# Nanobody mutations at a mixed charged and apolar site on ribosomal protein uL22

A surface that places charged and apolar groups side by side makes competing demands on a binder. Covering the apolar groups sheds water favorably, but covering the charges is costly unless new partners replace that water. The site examined here, on the bacterial large ribosomal subunit protein uL22, poses this problem, with leucines lying among acidic, basic and amide side chains on helices and loops. The binder is a nanobody (VHH). All structures and changes in binding come from a computational assessment of predicted complexes, and none has been measured.

Target sequence: MIVVKNNSVSKSARKVRQVSDLIRRKKVEEALRILRFNDKKEISIMLTKLLNSGLQIASDSEKYDLDNLIVETIEVNEGPTLKRIQPRAQGRAFRIRKRTSYVTVALKEA

Starting nanobody sequence: DVQLQESGGGLVQAGGSLRLSCAASGSIFDFFGLGWWRQAPGKEREFVARIYYYSIIILADSVKGRFTISIDSAENTLALQMNRLKPEDTAVYYCFARAGRDYWGQGTQVTVSS

Backbone model:
């Protein structure tokens, strides 16, 4: 089983799950195709890079048939909420909140 | 639909080199994996090389160190560079692509004489 993580996702867990739910339990090939045509571009690119990381690890181990890998699990947990102060042209500052997520993907051979 | 066309086959002496190309009718970026298989007379089709997402490369043990697989994104082609060819490499070489289903080219003959 191959496990890959991204703990620096600058999207809320809710938004990430909208996309990750589409690829859970799919063959990696099908998951990548789904992500390619998905409207949520930033999340889809992030998940694509994460899956490609898993494919690279599987290839390097020489233990897996890449054509038969599936997304066994994909877990999306809430990360920290980041707070920023953003200056405005009128000299006012205001606070911005950025939710983050931790994403863990497990791949296995079907 | 996807059509694959091989080119670059021919007759070469042992120790020589050939470069095979495979042109795709659609974008080469649409495929999960691309590759080359070969079939010698009287034998089953055997795996030669595969490339996933332009960087993950798998080569058959019999061709490691001699063959190189690559994608030319500008030309929208898959390539197989074959060096130090042996008579045992004589076969029809087939381009392979996967995008939901499997696609095969018609094949190009490679003949390596002693």
């Amino acid at each position: 089983m191959i496990v890959v993580k991204n703990n620096s996702v600058s999207k809320s867990a809710r938004k990430v799950r909208q996309v990750s739910d589409l690829i859970r339990r799919k063959k990696v090939e099908e998951a990548l195709r789904i992500l390619r045509f998905n409207d949520k571009k930033e999340i889809s690119i992030m998940l694509t890079k994460l899956l490609n990381s898993g494919l690279q690890i599987a290839s390097d181990s020489e233990k897996y048939d890449l054509d038969n890998l599936i997304v066994e699990t994909i877990e999306v947990n809430e990360g920290p909420t980041l707070k920023r102060i953003q200056p405005r042209a009128q000299g006012r500052a205001f606070r911005i909140r950025k939710r983050t997520s931790y994403v863990t993907v497990a791949l296995k051979e079907a | 639909d996807v059509q694959l066309q091989e080119s670059g086959g021919g007759l070469v002496q042992a120790g020589g080199s050939l470069r095979l190309s495979c042109a795709a009718s659609g974008s080469i970026f649409d495929f999960f994996g691309l590759g080359w298989w070969r079939q010698a007379p009287g034998k089953e089709r055997e795996f030669v090389a595969r490339i996933y997402y332009y960087s993950i490369i798998i080569l058959a043990d019999s061709v490691k160190g001699r063959f190189t697989i690559s994608i030319d994104s500008a030309e929208n082609t898959l390539a197989l560079q074959m060096n130090r060819l042996k008579p045992e490499d004589t076969a029809v070489y087939y381009c392979f692509a996967r995008a939901g289903r499997d696609y095969w080219g018609q094949g190009t003959q490679v003949t390596v004489s002693s």

Residues are numbered sequentially along each chain, so nanobody positions do not follow an antibody numbering scheme. The target's helices contribute E29, L32, R36, N52, L55, Q56 and S59 to the site, and its loops contribute K27, Y64, L66 and D67. The starting nanobody meets this surface with all three complementarity-determining regions (CDRs). Every mutation is in the nanobody, and each mutant is built on and compared with the incumbent, the best design up to that point.

## D30E/G100A

In CDR1, D30 forms a salt bridge with target R36, while in CDR3 the backbone of G100 hydrogen-bonds to target E29. Mutating both is predicted to be severely damaging, and the mutant has no reliable docked arrangement. Glutamate keeps the charge but extends its reach, and alanine narrows the backbone conformations open to the loop. Either could misalign a polar contact, and this mutant cannot separate them.

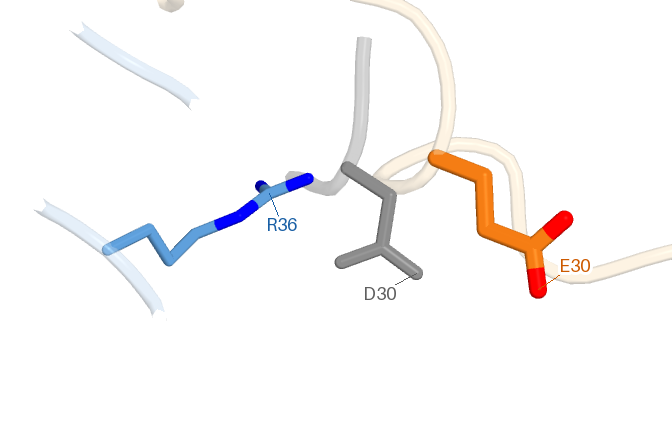
Close-up of D30E with target R36, showing the old side chain in gray, the new one in orange and target residues in blue. Only one of the repeated predictions is pictured each time, with dashes for its possible hydrogen bonds; the discussion ignores those that don't recur across predictions.

## R98V

R98 of CDR3 lies against target E29 and forms a salt bridge with target D67. Valine here is predicted to be highly damaging. The model cannot place the mutant with confidence, plausibly because a short, neutral side chain leaves both acidic residues without the nearby positive charge.

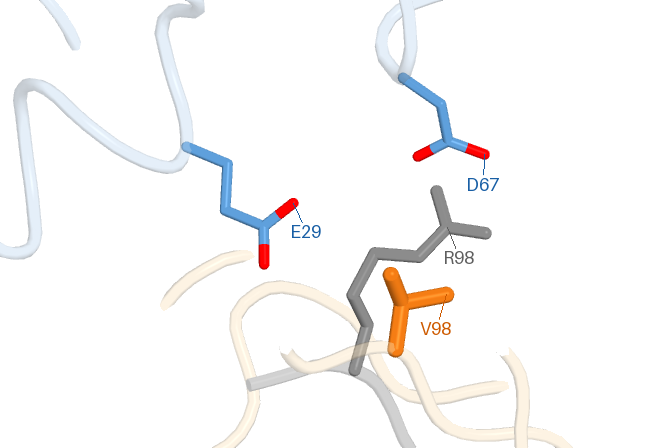
R98V shown with target E29 and D67.

## I56H

The CDR2 residue I56 rests on target L55 and Q56, and its mutation to histidine is predicted to be damaging. No dependable binding geometry emerges. A flat, polar imidazole is probably a poorer match for the leucine than a branched hydrocarbon is.

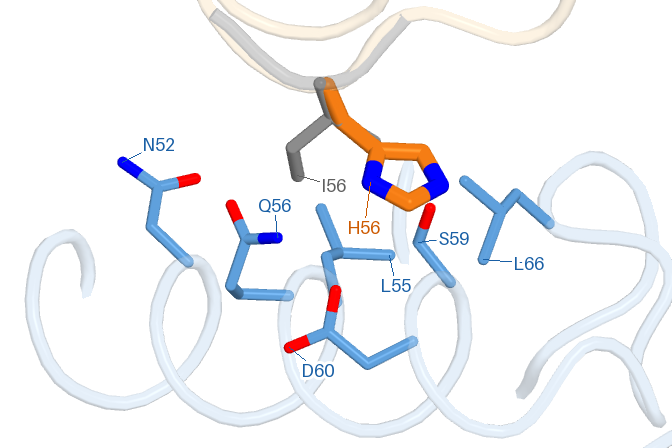
I56H superimposed on the incumbent's pose, with target N52, L55, Q56, S59, D60 and L66.

## R50L

R50, in CDR2, shares target D67 with R98 through a salt bridge of its own. Leucine in its place is predicted to be strongly damaging and leaves the complex poorly defined. Leucine offers neither charge nor hydrogen-bond donors to a carboxylate. Taken with R98V, this suggests that one arginine beside D67 does not make up for losing the other.

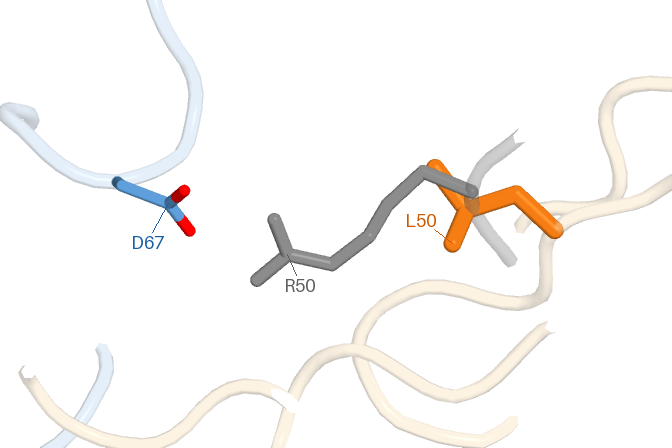
R50L shown with target D67.

## I58K

I58 of CDR2 makes an apolar contact with target L66. Lysine is predicted to be tolerated, with essentially no change from the incumbent, which is retained. K58 only grazes target S59 and E62, while R98 gains packing against target D67. Position 58 may lie near the rim of the interface, where a charge can stay hydrated and small gains can offset the lost leucine contact.

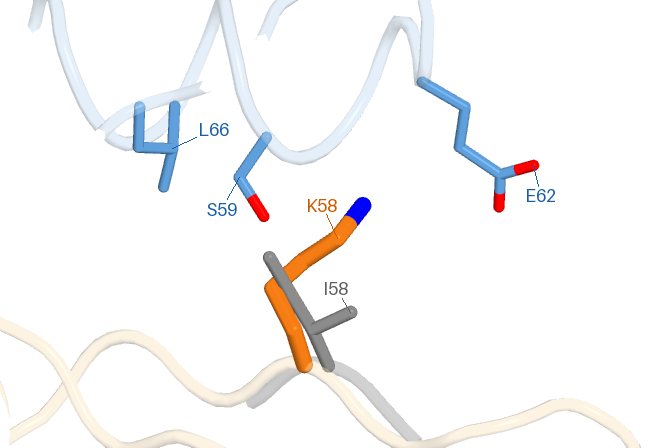
I58K shown with target S59, E62 and L66.

## R98G

This mutation removes the side chain that lies along target E29 and pairs with target D67. The predicted effect is damaging, though less so than for valine. Again the nanobody finds no convincing placement, consistent with a need for the arginine's reach and charge. The contacts do not explain why glycine costs less.

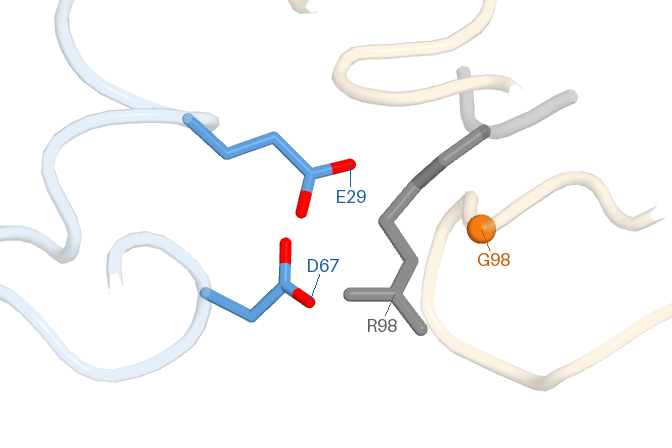
R98G shown with target E29 and D67.

## R98N/A99L

Here two CDR3 neighbors change together: R98, which engages target E29 and D67, and A99, which only brushes target E29 and R33. The pair is predicted to be very damaging, with no trustworthy complex to inspect. Asparagine can donate hydrogen bonds but is short and uncharged, so the result fits the other losses of R98. The contribution of leucine is unresolved.

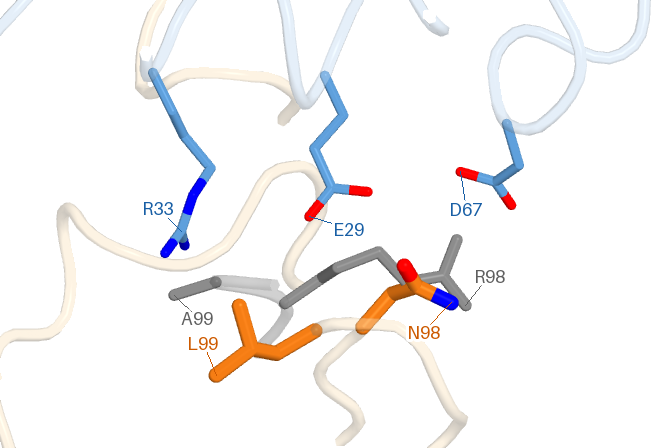
R98N/A99L shown with target E29, R33 and D67.

## G100N

G100 binds target E29 through a backbone hydrogen bond. Asparagine, introduced alone, is predicted to be severely damaging, and the mutant's position on the target is uncertain. A side chain here may crowd the target or disfavor the loop shape that presents the backbone. Either effect could also apply to the earlier alanine, although that was accompanied by D30E.

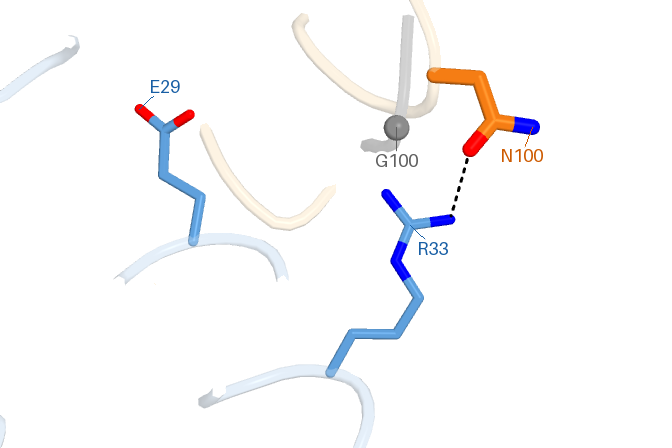
G100N shown with target E29 and R33.

## F32P/R50P

F32 of CDR1 sits against target E29 and L32, and R50 pairs with target D67. Proline at both positions is predicted to be heavily damaging, and no credible docking results. The mutant loses an aromatic surface and a salt bridge, and each proline also restricts the backbone and removes its amide hydrogen. Since R50L is costly by itself, the importance of F32 cannot be read from this result.

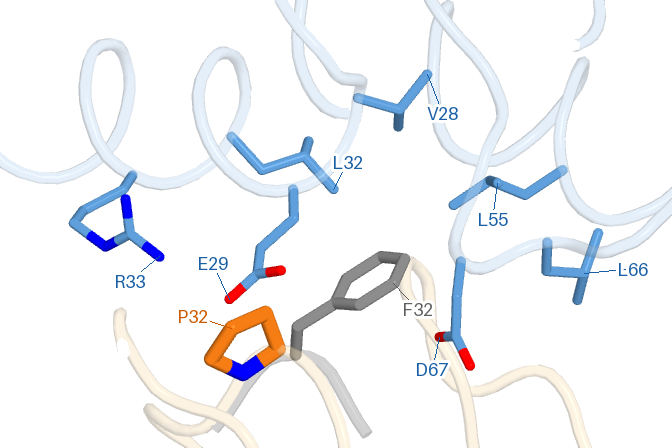
F32P superimposed on the incumbent's pose, with target V28, E29, L32, R33, L55, L66 and D67.

## Y52N

Y52 of CDR2 lies against target L66 and D67 and also hydrogen-bonds to D67. Its mutation to asparagine is predicted to be highly damaging. The model settles on no reliable orientation. Asparagine retains hydrogen-bonding groups, but it probably cannot span the same distance or cover the leucine as the ring does.

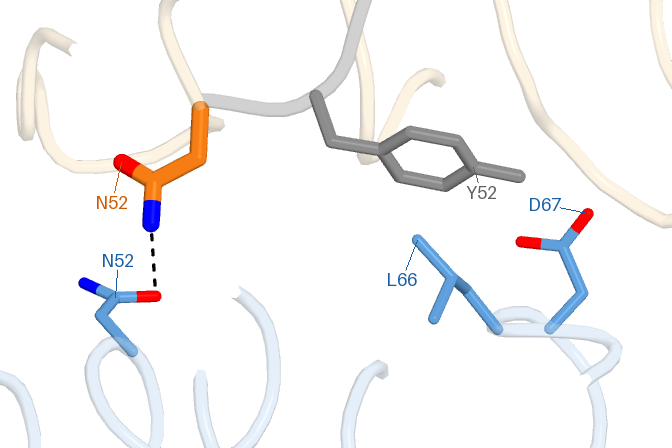
Y52N in the nanobody, shown with target N52, L66 and D67.

## Y52I/A99V

Branched aliphatic residues replace both Y52, the partner of target L66 and D67, and A99, which lightly touches target E29 and R33. This combination is predicted to be damaging, though less severely than Y52N, and its bound geometry is also unresolved. Isoleucine might preserve some apolar contact while lacking the ring's length and flat face. The accompanying A99V keeps that interpretation tentative.

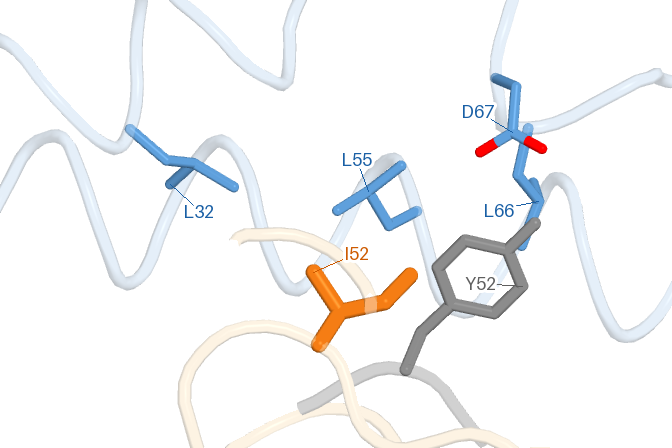
Y52I shown with target L32, L55, L66 and D67.

## G33S/I58R

G33 of CDR1 has no consistent contact with the target, whereas I58 leans on target L66. Together the mutations are predicted to be advantageous, and this mutant becomes the incumbent, with both carried forward.

The new contacts are faint: S33 skims target D67, and R58 skims target S59, E62, Y64 and L66. Other residues shift as well. Nanobody Y53 gains packing on target T48, and nanobody Y52 loses its packing on D67. R98 adds a salt bridge with target E29, although it also approaches the like charge of target K27. The benefit may come from a small resettling of the interface that improves charge pairing, but it cannot be assigned to either mutation alone.

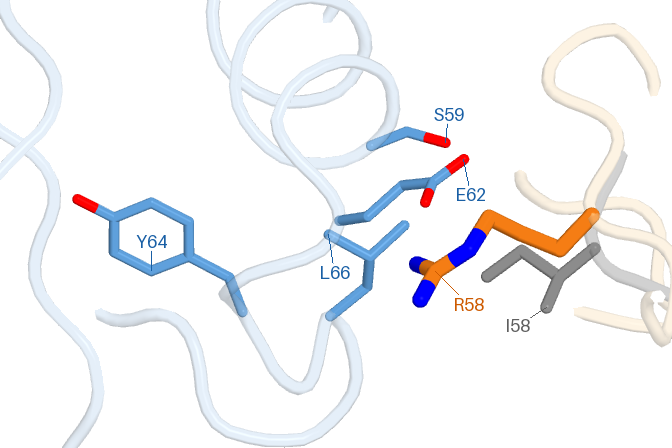
I58R shown with target S59, E62, Y64 and L66.

## I56Y/R58N

In the incumbent, I56 contacts target L55 and Q56, and R58 lightly touches target S59, E62, Y64 and L66. Changing both is predicted to be strongly damaging, and the complex can no longer be modelled with confidence. Tyrosine, like histidine before it, may fit poorly where a compact aliphatic group sits. Asparagine also removes the reach and charge at position 58, so either change could be responsible.

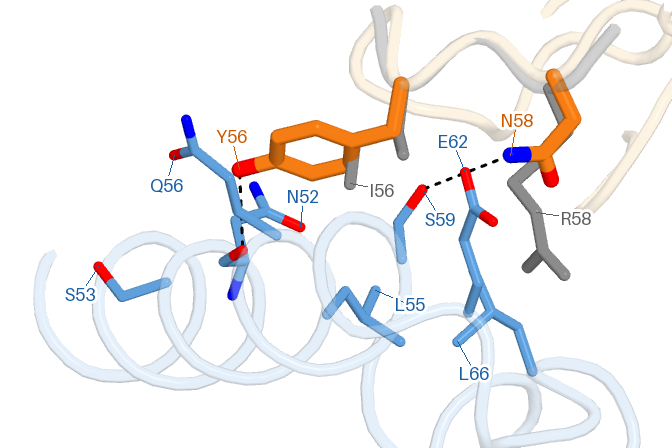
I56Y/R58N shown with target N52, S53, L55, Q56, S59, E62 and L66.

## G100N with S33 and R58 present

G100 still makes its backbone hydrogen bond to target E29 in the incumbent. On this background, asparagine is predicted to be damaging, by a smaller margin than before. N100 makes only glancing contact with target E29 and R33, and the backbone hydrogen bond is gone. R98 loses its salt bridge with E29, along with its proximity to target K27. The added side chain appears to disturb how CDR3 meets E29, with effects that extend beyond the mutated position.

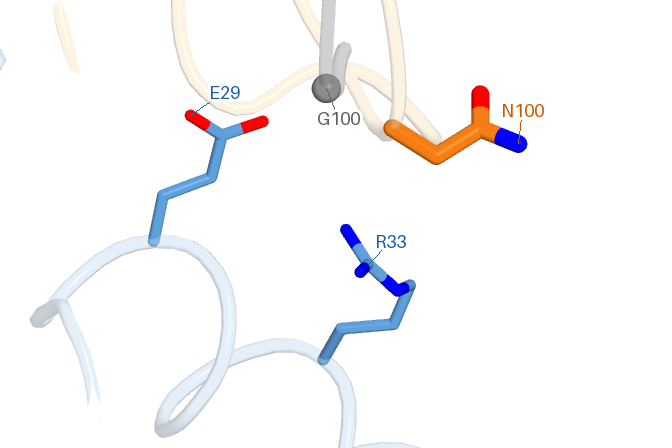
G100N on the G33S/I58R background, shown with target E29 and R33.

## A99Y

A99 makes only marginal contact with target E29. Tyrosine is predicted to be tolerated, with no appreciable gain or loss, so the incumbent keeps its alanine. Y99 touches E29 just as lightly, suggesting that the side chain points largely away from the target. This also makes position 99 the less likely source of damage in R98N/A99L and Y52I/A99V, although those substitutions are not tested alone.

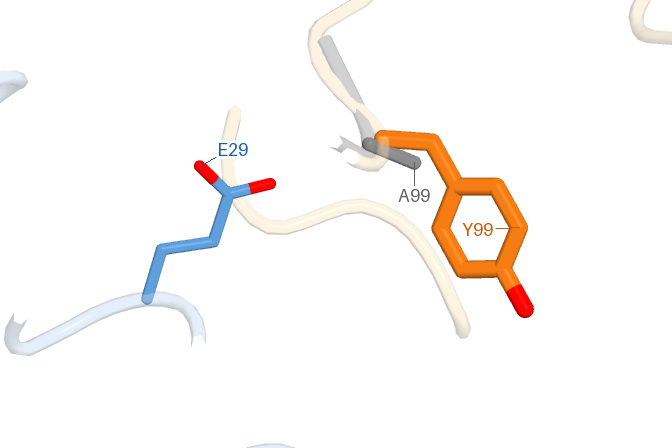
A99Y shown with target E29.

## Y53V

Y53 of CDR2 lies against target L32, T48 and N52 in the incumbent. Valine is predicted to be advantageous, and the mutation is carried forward into a new incumbent. V53 gives up those contacts and nestles against target L55. A small branched hydrocarbon may suit this leucine patch better than a bulky phenol and let neighboring residues settle. Consistent with that inference, nanobody F32 now reaches target L55 and L66 as well as E29 and L32.

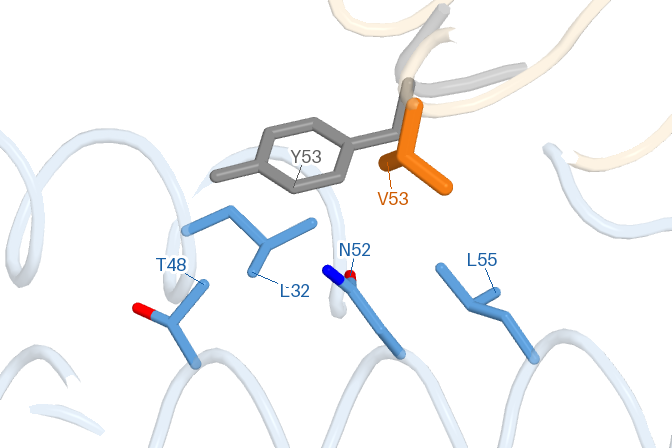
Y53V shown with target L32, T48, N52 and L55.

## Y52N with S33, V53 and R58 present

In this incumbent, nanobody Y52 packs against target L66 alone. Asparagine is again predicted to be severely damaging, and the mutant cannot be docked convincingly. Because the penalty persists where Y52 no longer shows a hydrogen bond to D67, the ring's coverage of L66, or its support of the CDR2 shape, is the likelier explanation.

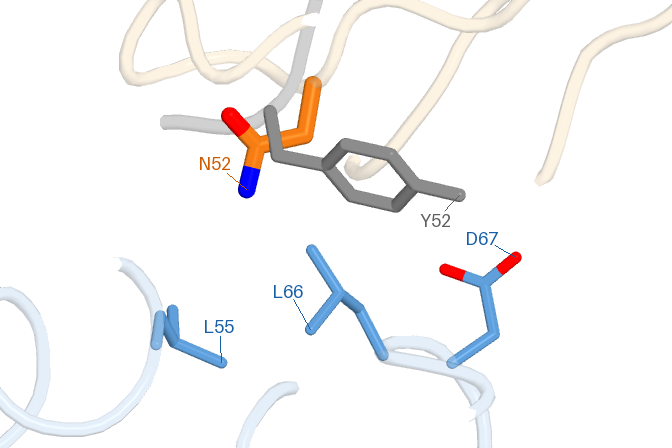
Y52N on the G33S/Y53V/I58R background, shown with target L55, L66 and D67.

## The resulting design

The best design overall is G33S/Y53V/I58R. It is predicted to bind much better than the starting nanobody, although confidence in its modelled interface is only moderate.

Final nanobody sequence: DVQLQESGGGLVQAGGSLRLSCAASGSIFDFFSLGWWRQAPGKEREFVARIYVYSIIRLADSVKGRFTISIDSAENTLALQMNRLKPEDTAVYYCFARAGRDYWGQGTQVTVSS

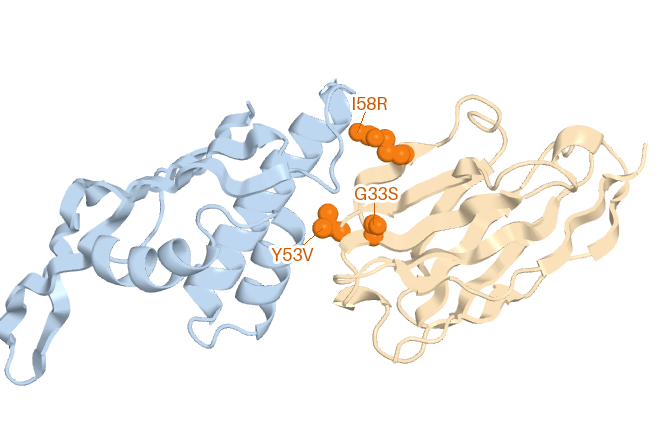
The whole final complex, with the target in pale blue, the nanobody in pale orange and side chains that differ from the start as orange spheres.

## What this target wants from a binder

The predictions favor long, positively charged side chains opposite the target's acidic residues. Nanobody R50 pairs with target D67, and R98 pairs with both D67 and E29 despite the nearby target K27. Glycine is favored at position 100, where the backbone binds E29. In CDR1, D30 and the backbone of F29 engage target R36, although neither is tested in isolation.

Against target L32, L55 and L66, the predictions favor apolar side chains of the appropriate shape: an aromatic ring at nanobody position 52, a small branched residue at 53 and isoleucine at 56. F32 contacts the same patch, but its individual contribution is untested. There is more latitude at position 99, which accepts tyrosine, and at 58, which accepts lysine. Arginine at 58, favored together with S33, hydrogen-bonds to the backbone of target Y64 in the final model.

The changes to avoid, according to the predictions, are neutralizing R50 or R98, adding a side chain at 100, shrinking Y52 and placing a polar ring at 56.